The target was an N-acetyltransferase from Bacteroidota.

Target sequence: MQIRQSEEGEEGRFFAVDGEEEIGGMYYTYAPDGKMIIDHTEVSEAYEGKGIGKELLSSLVDFVRVKKIKVIPHCTYAVAVFKKTSSWQDVLADH

Starting nanobody sequence: QVQLQESGGGLVQAGGSLRLSCAASGSAIMFYGMGWYRQAPGKQRELVAHSGLIGGRKYADSVKGRFTISRDNAKNTVYLQMNSLKPEDTAVYYCNARRLRYGVIIYDYWGQGTQVTVSS

All structures and binding effects described here were computed, and none was measured.

## Candidate 1: Y102G

Y102G, in the binder's CDR3, was predicted to strengthen binding greatly and became the reference, the design on which further substitutions were made. Tyr102 had rested against target His74, Cys75 and Thr76, with a backbone hydrogen bond to His74. Gly102 instead bonded to the backbone of target Asp39, while the hydrogen bond to target Thr29 passed from binder Arg101 to Arg99. Glycine's flexibility may have let the loop settle against the Asp39 strand.

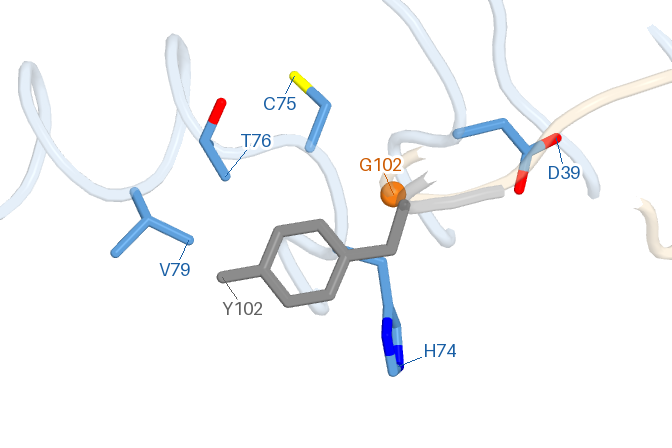
Y102G, with the old side chain in gray, the new residue in orange and target residues, including Asp39 and His74, in blue. Each close-up shows one of several predicted models, with close polar atoms joined by dashes; only those that persist from model to model count as bonds in the text.

## Candidate 2: R101Y

With R101Y in CDR3, the modelled interface deteriorated sharply. Tyrosine kept arginine's packing against target Ile37, Asp39 and His74 and added a hydrogen bond to His74. However, Asp39 lost both its salt bridge to this position and its backbone bond to binder Gly102, suggesting that packing could not replace those polar links.

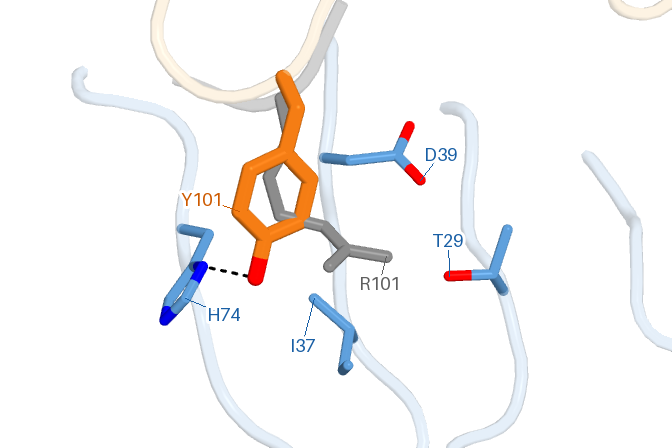
R101Y beside target Thr29, Ile37, Asp39 and His74.

## Candidate 3: Y32F and I106Y

Combining Y32F in CDR1 with I106Y in CDR3 gave a design that scored below the reference. Phe32 still lay against target Glu11 but lacked the hydroxyl that had bonded to it, and Tyr106 lost isoleucine's marginal contact with target Asp39. Binder Phe31 and Arg99 gained packing, while hydrogen bonds to target Glu42 and Tyr28 disappeared. Neither substitution's effect was isolated.

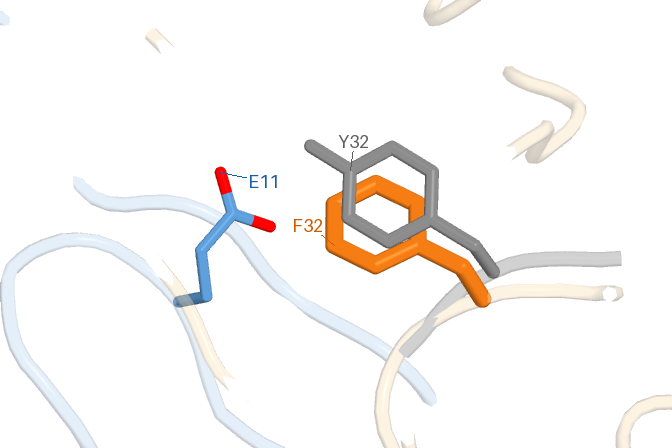
Y32F beside target Glu11.

## Candidate 4: Y32L

The Y32L candidate was expected to be a much weaker binder. Leucine, shorter and nonpolar, retained neither tyrosine's hydrogen bond nor its packing with target Glu11. Binder Arg99 came to rest against Glu11 but lost its polar links to target Tyr28, Thr29 and Asp39, so the disturbance appeared to reach CDR3.

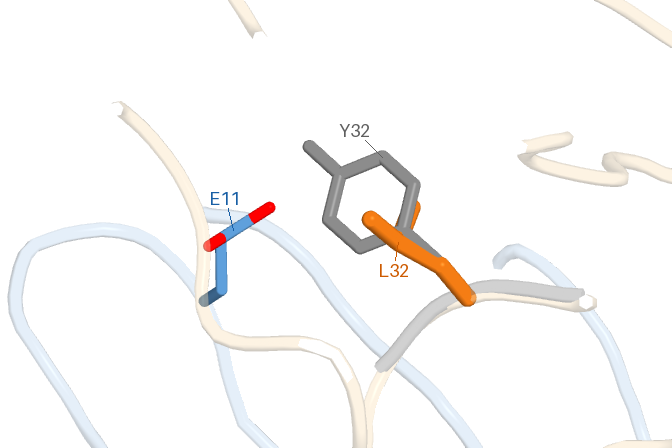
Y32L with target Glu11.

## Candidate 5: I54K

I54K, in CDR2, was predicted to weaken binding severely. Ile54 had nestled against a target patch including Ile23, Gly24, Glu42 and Ser44, its backbone hydrogen-bonded to Glu42. The variant could not be placed reliably, leaving the cause uncertain, but the nearby acidic residues were evidently not enough to favor lysine.

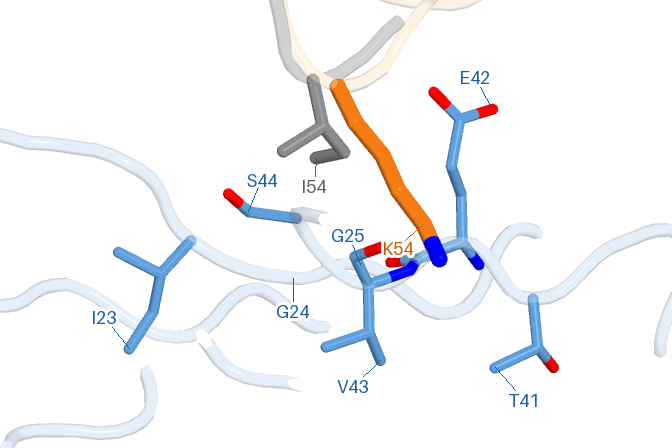
I54K laid onto the earlier design's pose, near target Ile23, Gly24, Glu42 and Ser44.

## Candidate 6: G33E and R99K

With G33E in CDR1 and R99K in CDR3, the modelled interface improved, and both joined Y102G in the reference. Lys99 kept the salt bridge to target Glu11 but gave up arginine's links to target Asp39, Tyr28 and Thr29. Glu33, replacing a glycine without stable contacts, brought a like charge near target Glu42. Binder Leu53 gained packing with target His40, and binder Ile54 lost it with target Ser44. These contacts did not readily explain the gain.

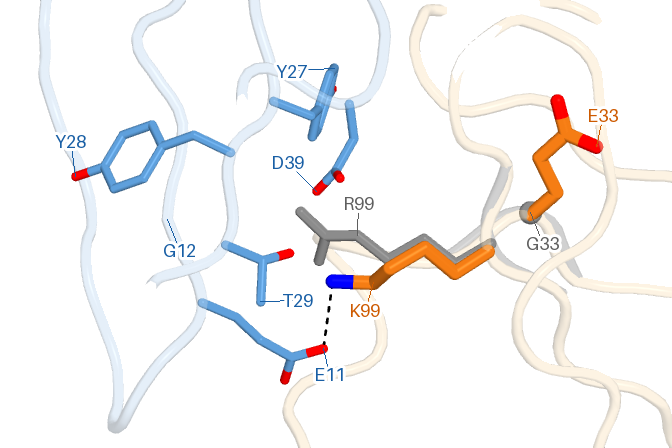
R99K and G33E, with target residues including Glu11, Tyr28, Thr29 and Asp39.

## Candidate 7: Y32R

Y32R scored far below the new reference. It removed the tyrosine that had both packed against and hydrogen-bonded to target Glu11. Although arginine could in principle pair with that glutamate, no dependable binding arrangement emerged, suggesting that opposite charge was no substitute for the phenol ring.

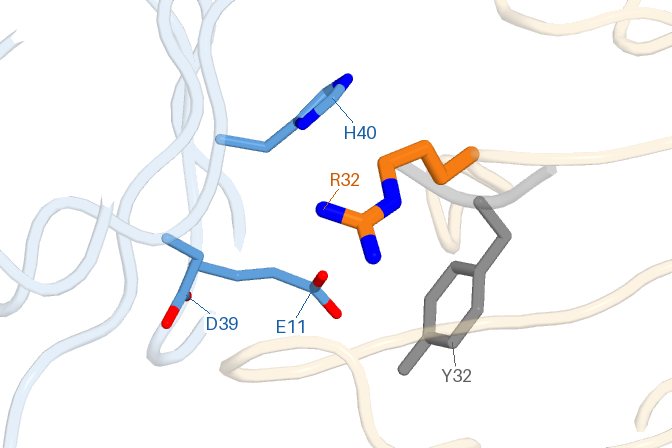
Y32R near target Glu11, Asp39 and His40.

## Candidate 8: S27R and Y32K

The modelled interaction became much weaker when S27R and Y32K were introduced together in CDR1. Ser27 and Tyr32 had each hydrogen-bonded to target Glu11. Long, flexible cations may have fitted poorly around it, but the binder's position was uncertain and the two effects could not be separated.

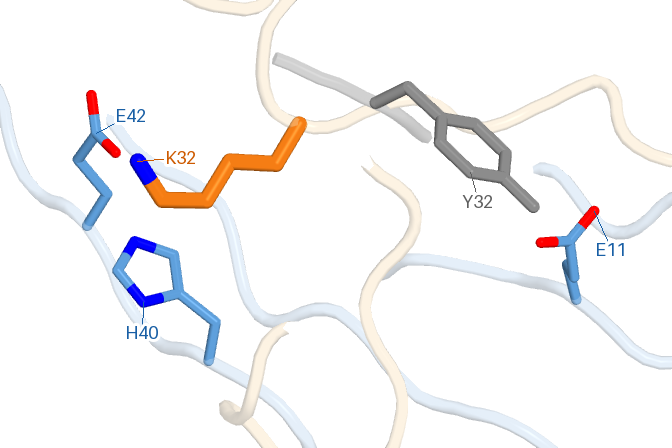
Y32K superimposed on the earlier design's pose, near target Glu11, His40 and Glu42.

## Candidate 9: Y32L

Y32L, now made alongside binder Glu33 and Lys99, was predicted to weaken binding. Leucine again lost tyrosine's contacts with target Glu11. Binder Lys99 gained a hydrogen bond to target Thr29 and a salt bridge to Asp39, and binder Phe31 reached target Tyr27, but these additions apparently did not compensate.

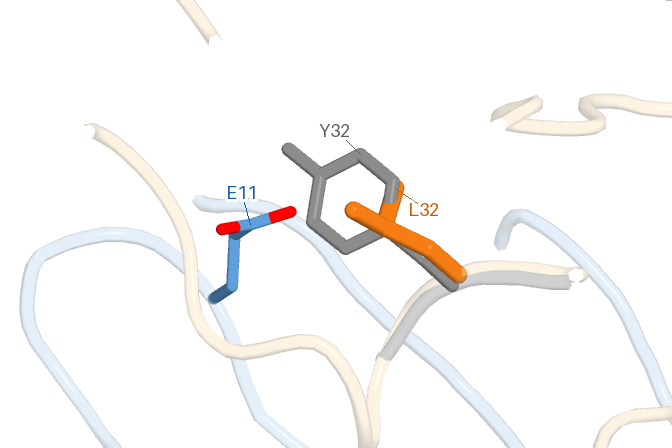
Y32L next to target Glu11.

## Candidate 10: Y32E and G102S

Pairing Y32E with G102S was expected to give a far weaker binder. No reliable placement was found to show what became of Tyr32's bond to target Glu11 or Gly102's to target Asp39. Glutamate may have repelled Glu11, and serine may have restricted the CDR3 backbone.

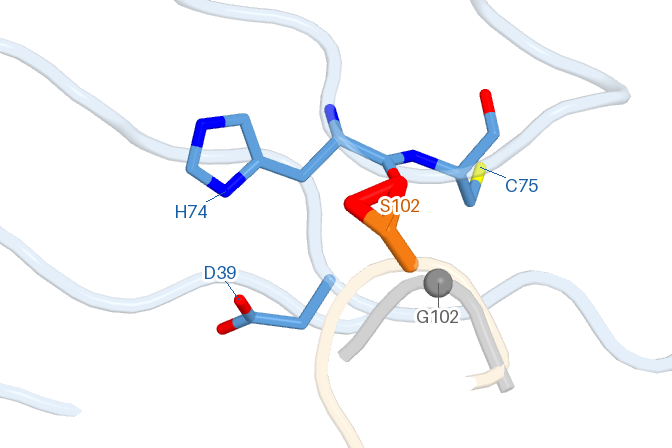
G102S near target Asp39, His74 and Cys75.

## Candidate 11: I54N

The modelled interface deteriorated with I54N. Asparagine touched and hydrogen-bonded to target Glu42 but lost isoleucine's packing against target Ile23 and Gly24. New backbone bonds, from binder Leu53 to target Tyr27 and binder Gly102 to target His74, did not rescue it. Nonpolar coverage of this patch probably mattered more.

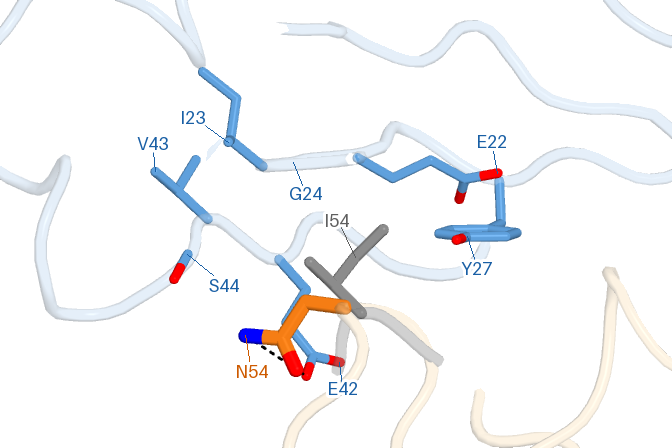
I54N among target residues including Ile23, Gly24, Tyr27 and Glu42.

## Candidate 12: I54G and G102Y

The candidate carrying I54G and G102Y scored far below the reference. It removed the side chain covering target Ile23 and Gly24 and restored the starting tyrosine where glycine had bonded to target Asp39. The complex was too uncertain to interpret, although Candidate 1 suggested that the reversion contributed.

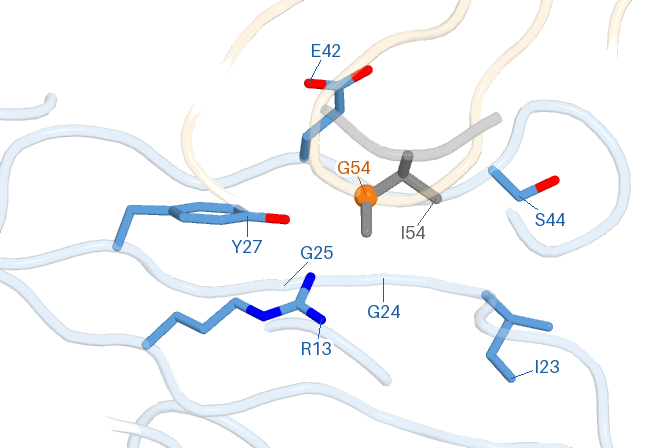
I54G with target residues including Ile23, Gly24 and Glu42.

## Candidate 13: I106P

I106P, in CDR3, made the modelled interaction much weaker. Ile106 had only grazed target Asp39, and proline made no lasting contact. Binder Arg101, however, lost its packing against target Ile37 and His74. Proline's constrained backbone may have reshaped the loop, which would explain a large effect from a peripheral position.

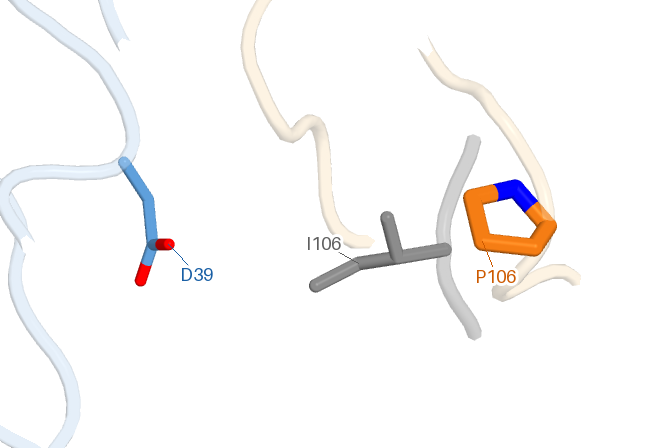
I106P near target Asp39.

## Candidate 14: I54G and I106E

Together, I54G and I106E were predicted to weaken binding greatly. The model did not settle on a trustworthy arrangement. Glycine could not supply isoleucine's packing against target Ile23, Gly24 and Glu42, and binder Glu106 might have repelled target Asp39; either or both could have been responsible.

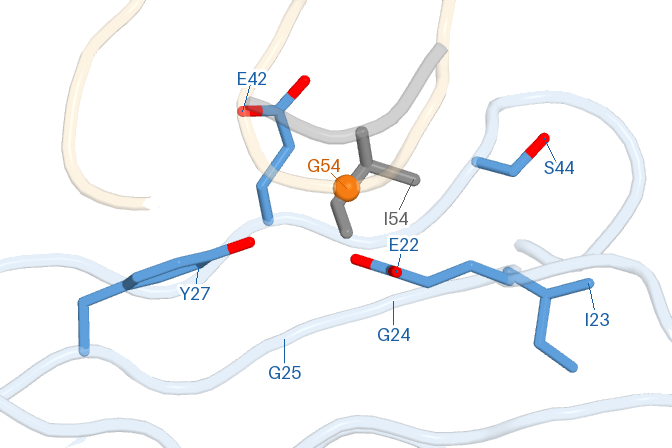
I54G beside target residues including Glu22, Ile23, Gly24 and Glu42.

## Candidate 15: L100F

L100F, in CDR3, scored about level with the reference and was not carried forward. Leucine and phenylalanine both made only glancing contact with target Asp39 and His40, so the aromatic ring apparently neither added nor disturbed much.

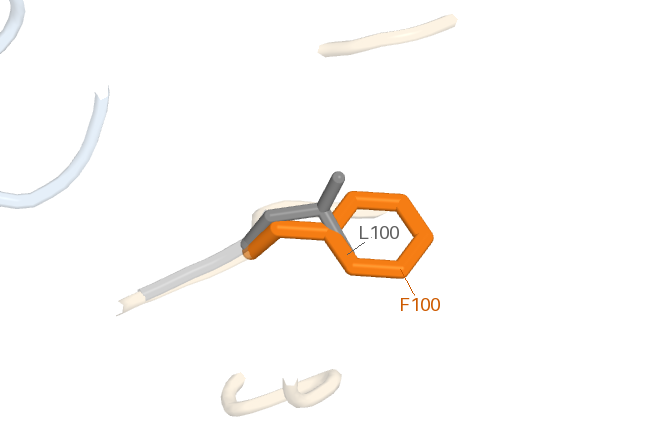
L100F, with no target residue close enough to be drawn.

## Candidate 16: R101K

R101K caused the modelled interface to deteriorate markedly. Despite keeping the charge, lysine lost the salt bridge to target Asp39 and the packing with Ile37, Asp39 and His74. CDR1 also rearranged: it gained contacts with target Ser6, Glu8 and Tyr27, but binder Ser27 and Tyr32 lost their hydrogen bonds to target Glu11. Taken with R101Y, this pointed to a need for arginine's flat, charged guanidinium group.

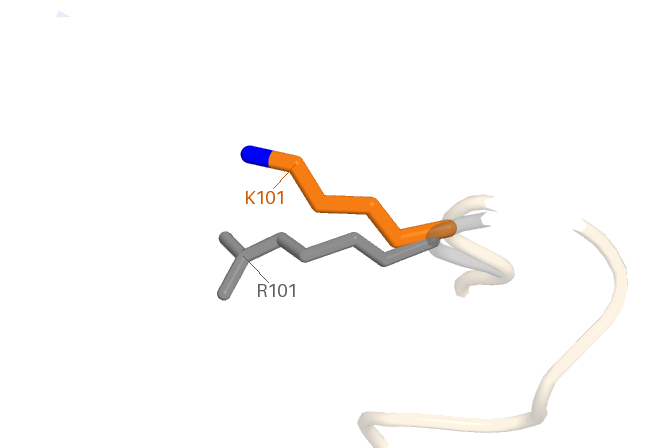
R101K, with the old binder laid onto the new pose and no target residue near enough to be drawn.

## Candidate 17: S27T and I54H

The design with S27T and I54H was expected to be a weaker binder. Thr27 preserved the hydrogen bond to target Glu11. His54 kept isoleucine's contacts and added hydrogen bonds to target Gly25, Tyr27 and Ser44, while binder Leu53 lost its packing with target His40. The richer contacts did not explain the decline, though burying a polar ring may have carried a cost.

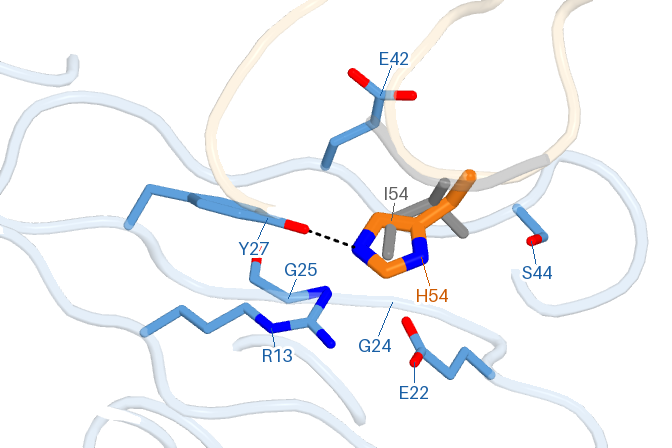
I54H among target residues including Gly25, Tyr27, Glu42 and Ser44.

## Candidate 18: L100K and G102H

With L100K and G102H, the modelled interaction grew far weaker. Lys100 lost leucine's faint contacts, and His102 leaned against target His74 in place of glycine's backbone bond to target Asp39. Despite some new contacts elsewhere, binder Ser27 and Tyr32 let go of target Glu11, suggesting that the CDR3 changes had also shifted CDR1.

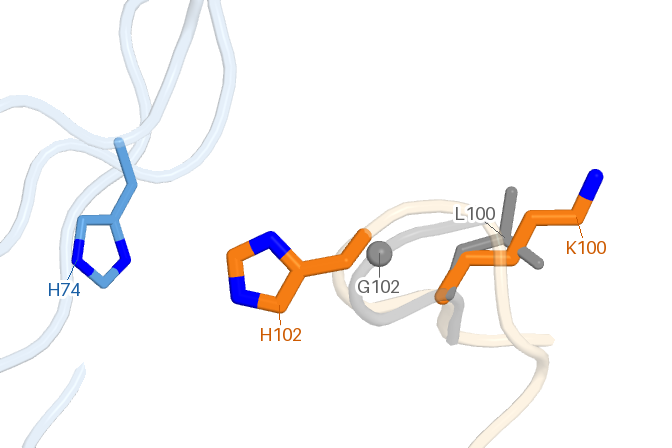
G102H and L100K with target His74, the old binder laid onto the new pose.

## Candidate 19: F31I and K99R

F31I in CDR1, combined with the reversion K99R, scored far below the reference. Phe31 had spread across target Glu8, Glu11, Gly12 and Arg13, whereas isoleucine reached only Glu11 and Tyr27. Arg99 recovered its links to target Tyr28, Thr29 and Asp39, but binder Tyr32 and Leu53 lost packing with target Glu11 and His40, respectively. Losing the broad ring was a plausible cause, although F31I was not tested alone.

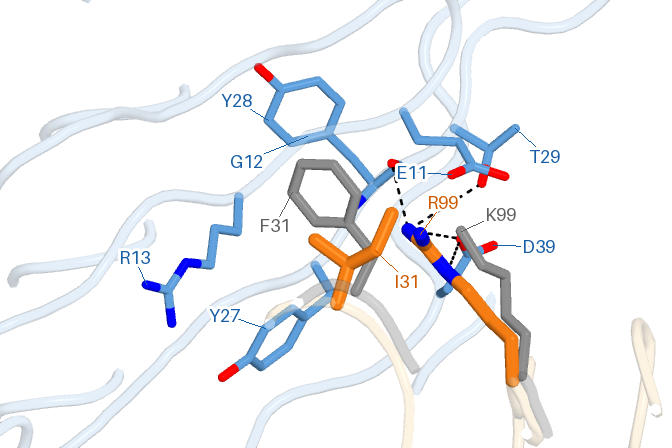
F31I and K99R, with target residues including Glu11, Arg13, Tyr27 and Asp39.

## Final design and target preferences

Candidate 6, carrying G33E, R99K and Y102G, was the best design overall. It was predicted to bind far more strongly than the starting nanobody, and its interface was modelled with confidence.

Final sequence: QVQLQESGGGLVQAGGSLRLSCAASGSAIMFYEMGWYRQAPGKQRELVAHSGLIGGRKYADSVKGRFTISRDNAKNTVYLQMNSLKPEDTAVYYCNARKLRGGVIIYDYWGQGTQVTVSS

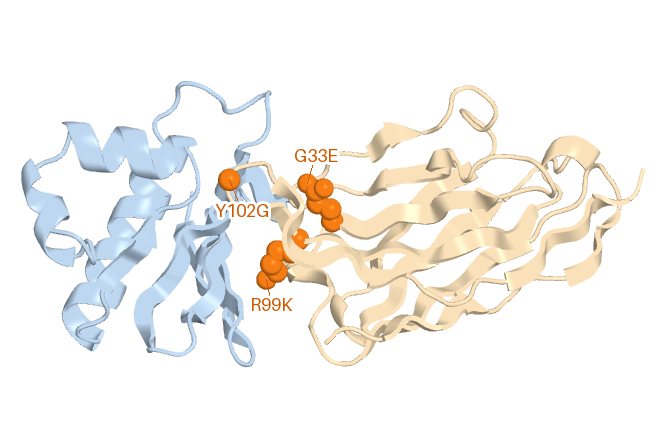
The final complex, with the target in pale blue, the binder in pale orange and side chains that differ from the start as orange spheres.

The predictions favored a binder that engaged three parts of the target. Around target Glu11, they favored hydrogen-bonding hydroxyls on binder Ser27 and Tyr32, a salt bridge from Lys99 and, probably, a broad aromatic ring at position 31. Lys99 and Glu33 were shown to help only as a pair. At target Asp39, the preferred binder residues were arginine at 101, for both charge and packing, and glycine at 102, for a backbone hydrogen bond. Over target Ile23, Gly24 and Glu42, nonpolar binder Ile54 fared best, with neighboring Leu53 against target Tyr27 and His40.

Binder position 100 tolerated another hydrophobic residue. The predictions disfavored every design that replaced Tyr32, Ile54 or Arg101, returned a side chain to position 102, or put proline at 106. Although the target site was acidic, added positive charge did not help in any candidate, and side-chain shape and loop geometry appeared to matter more.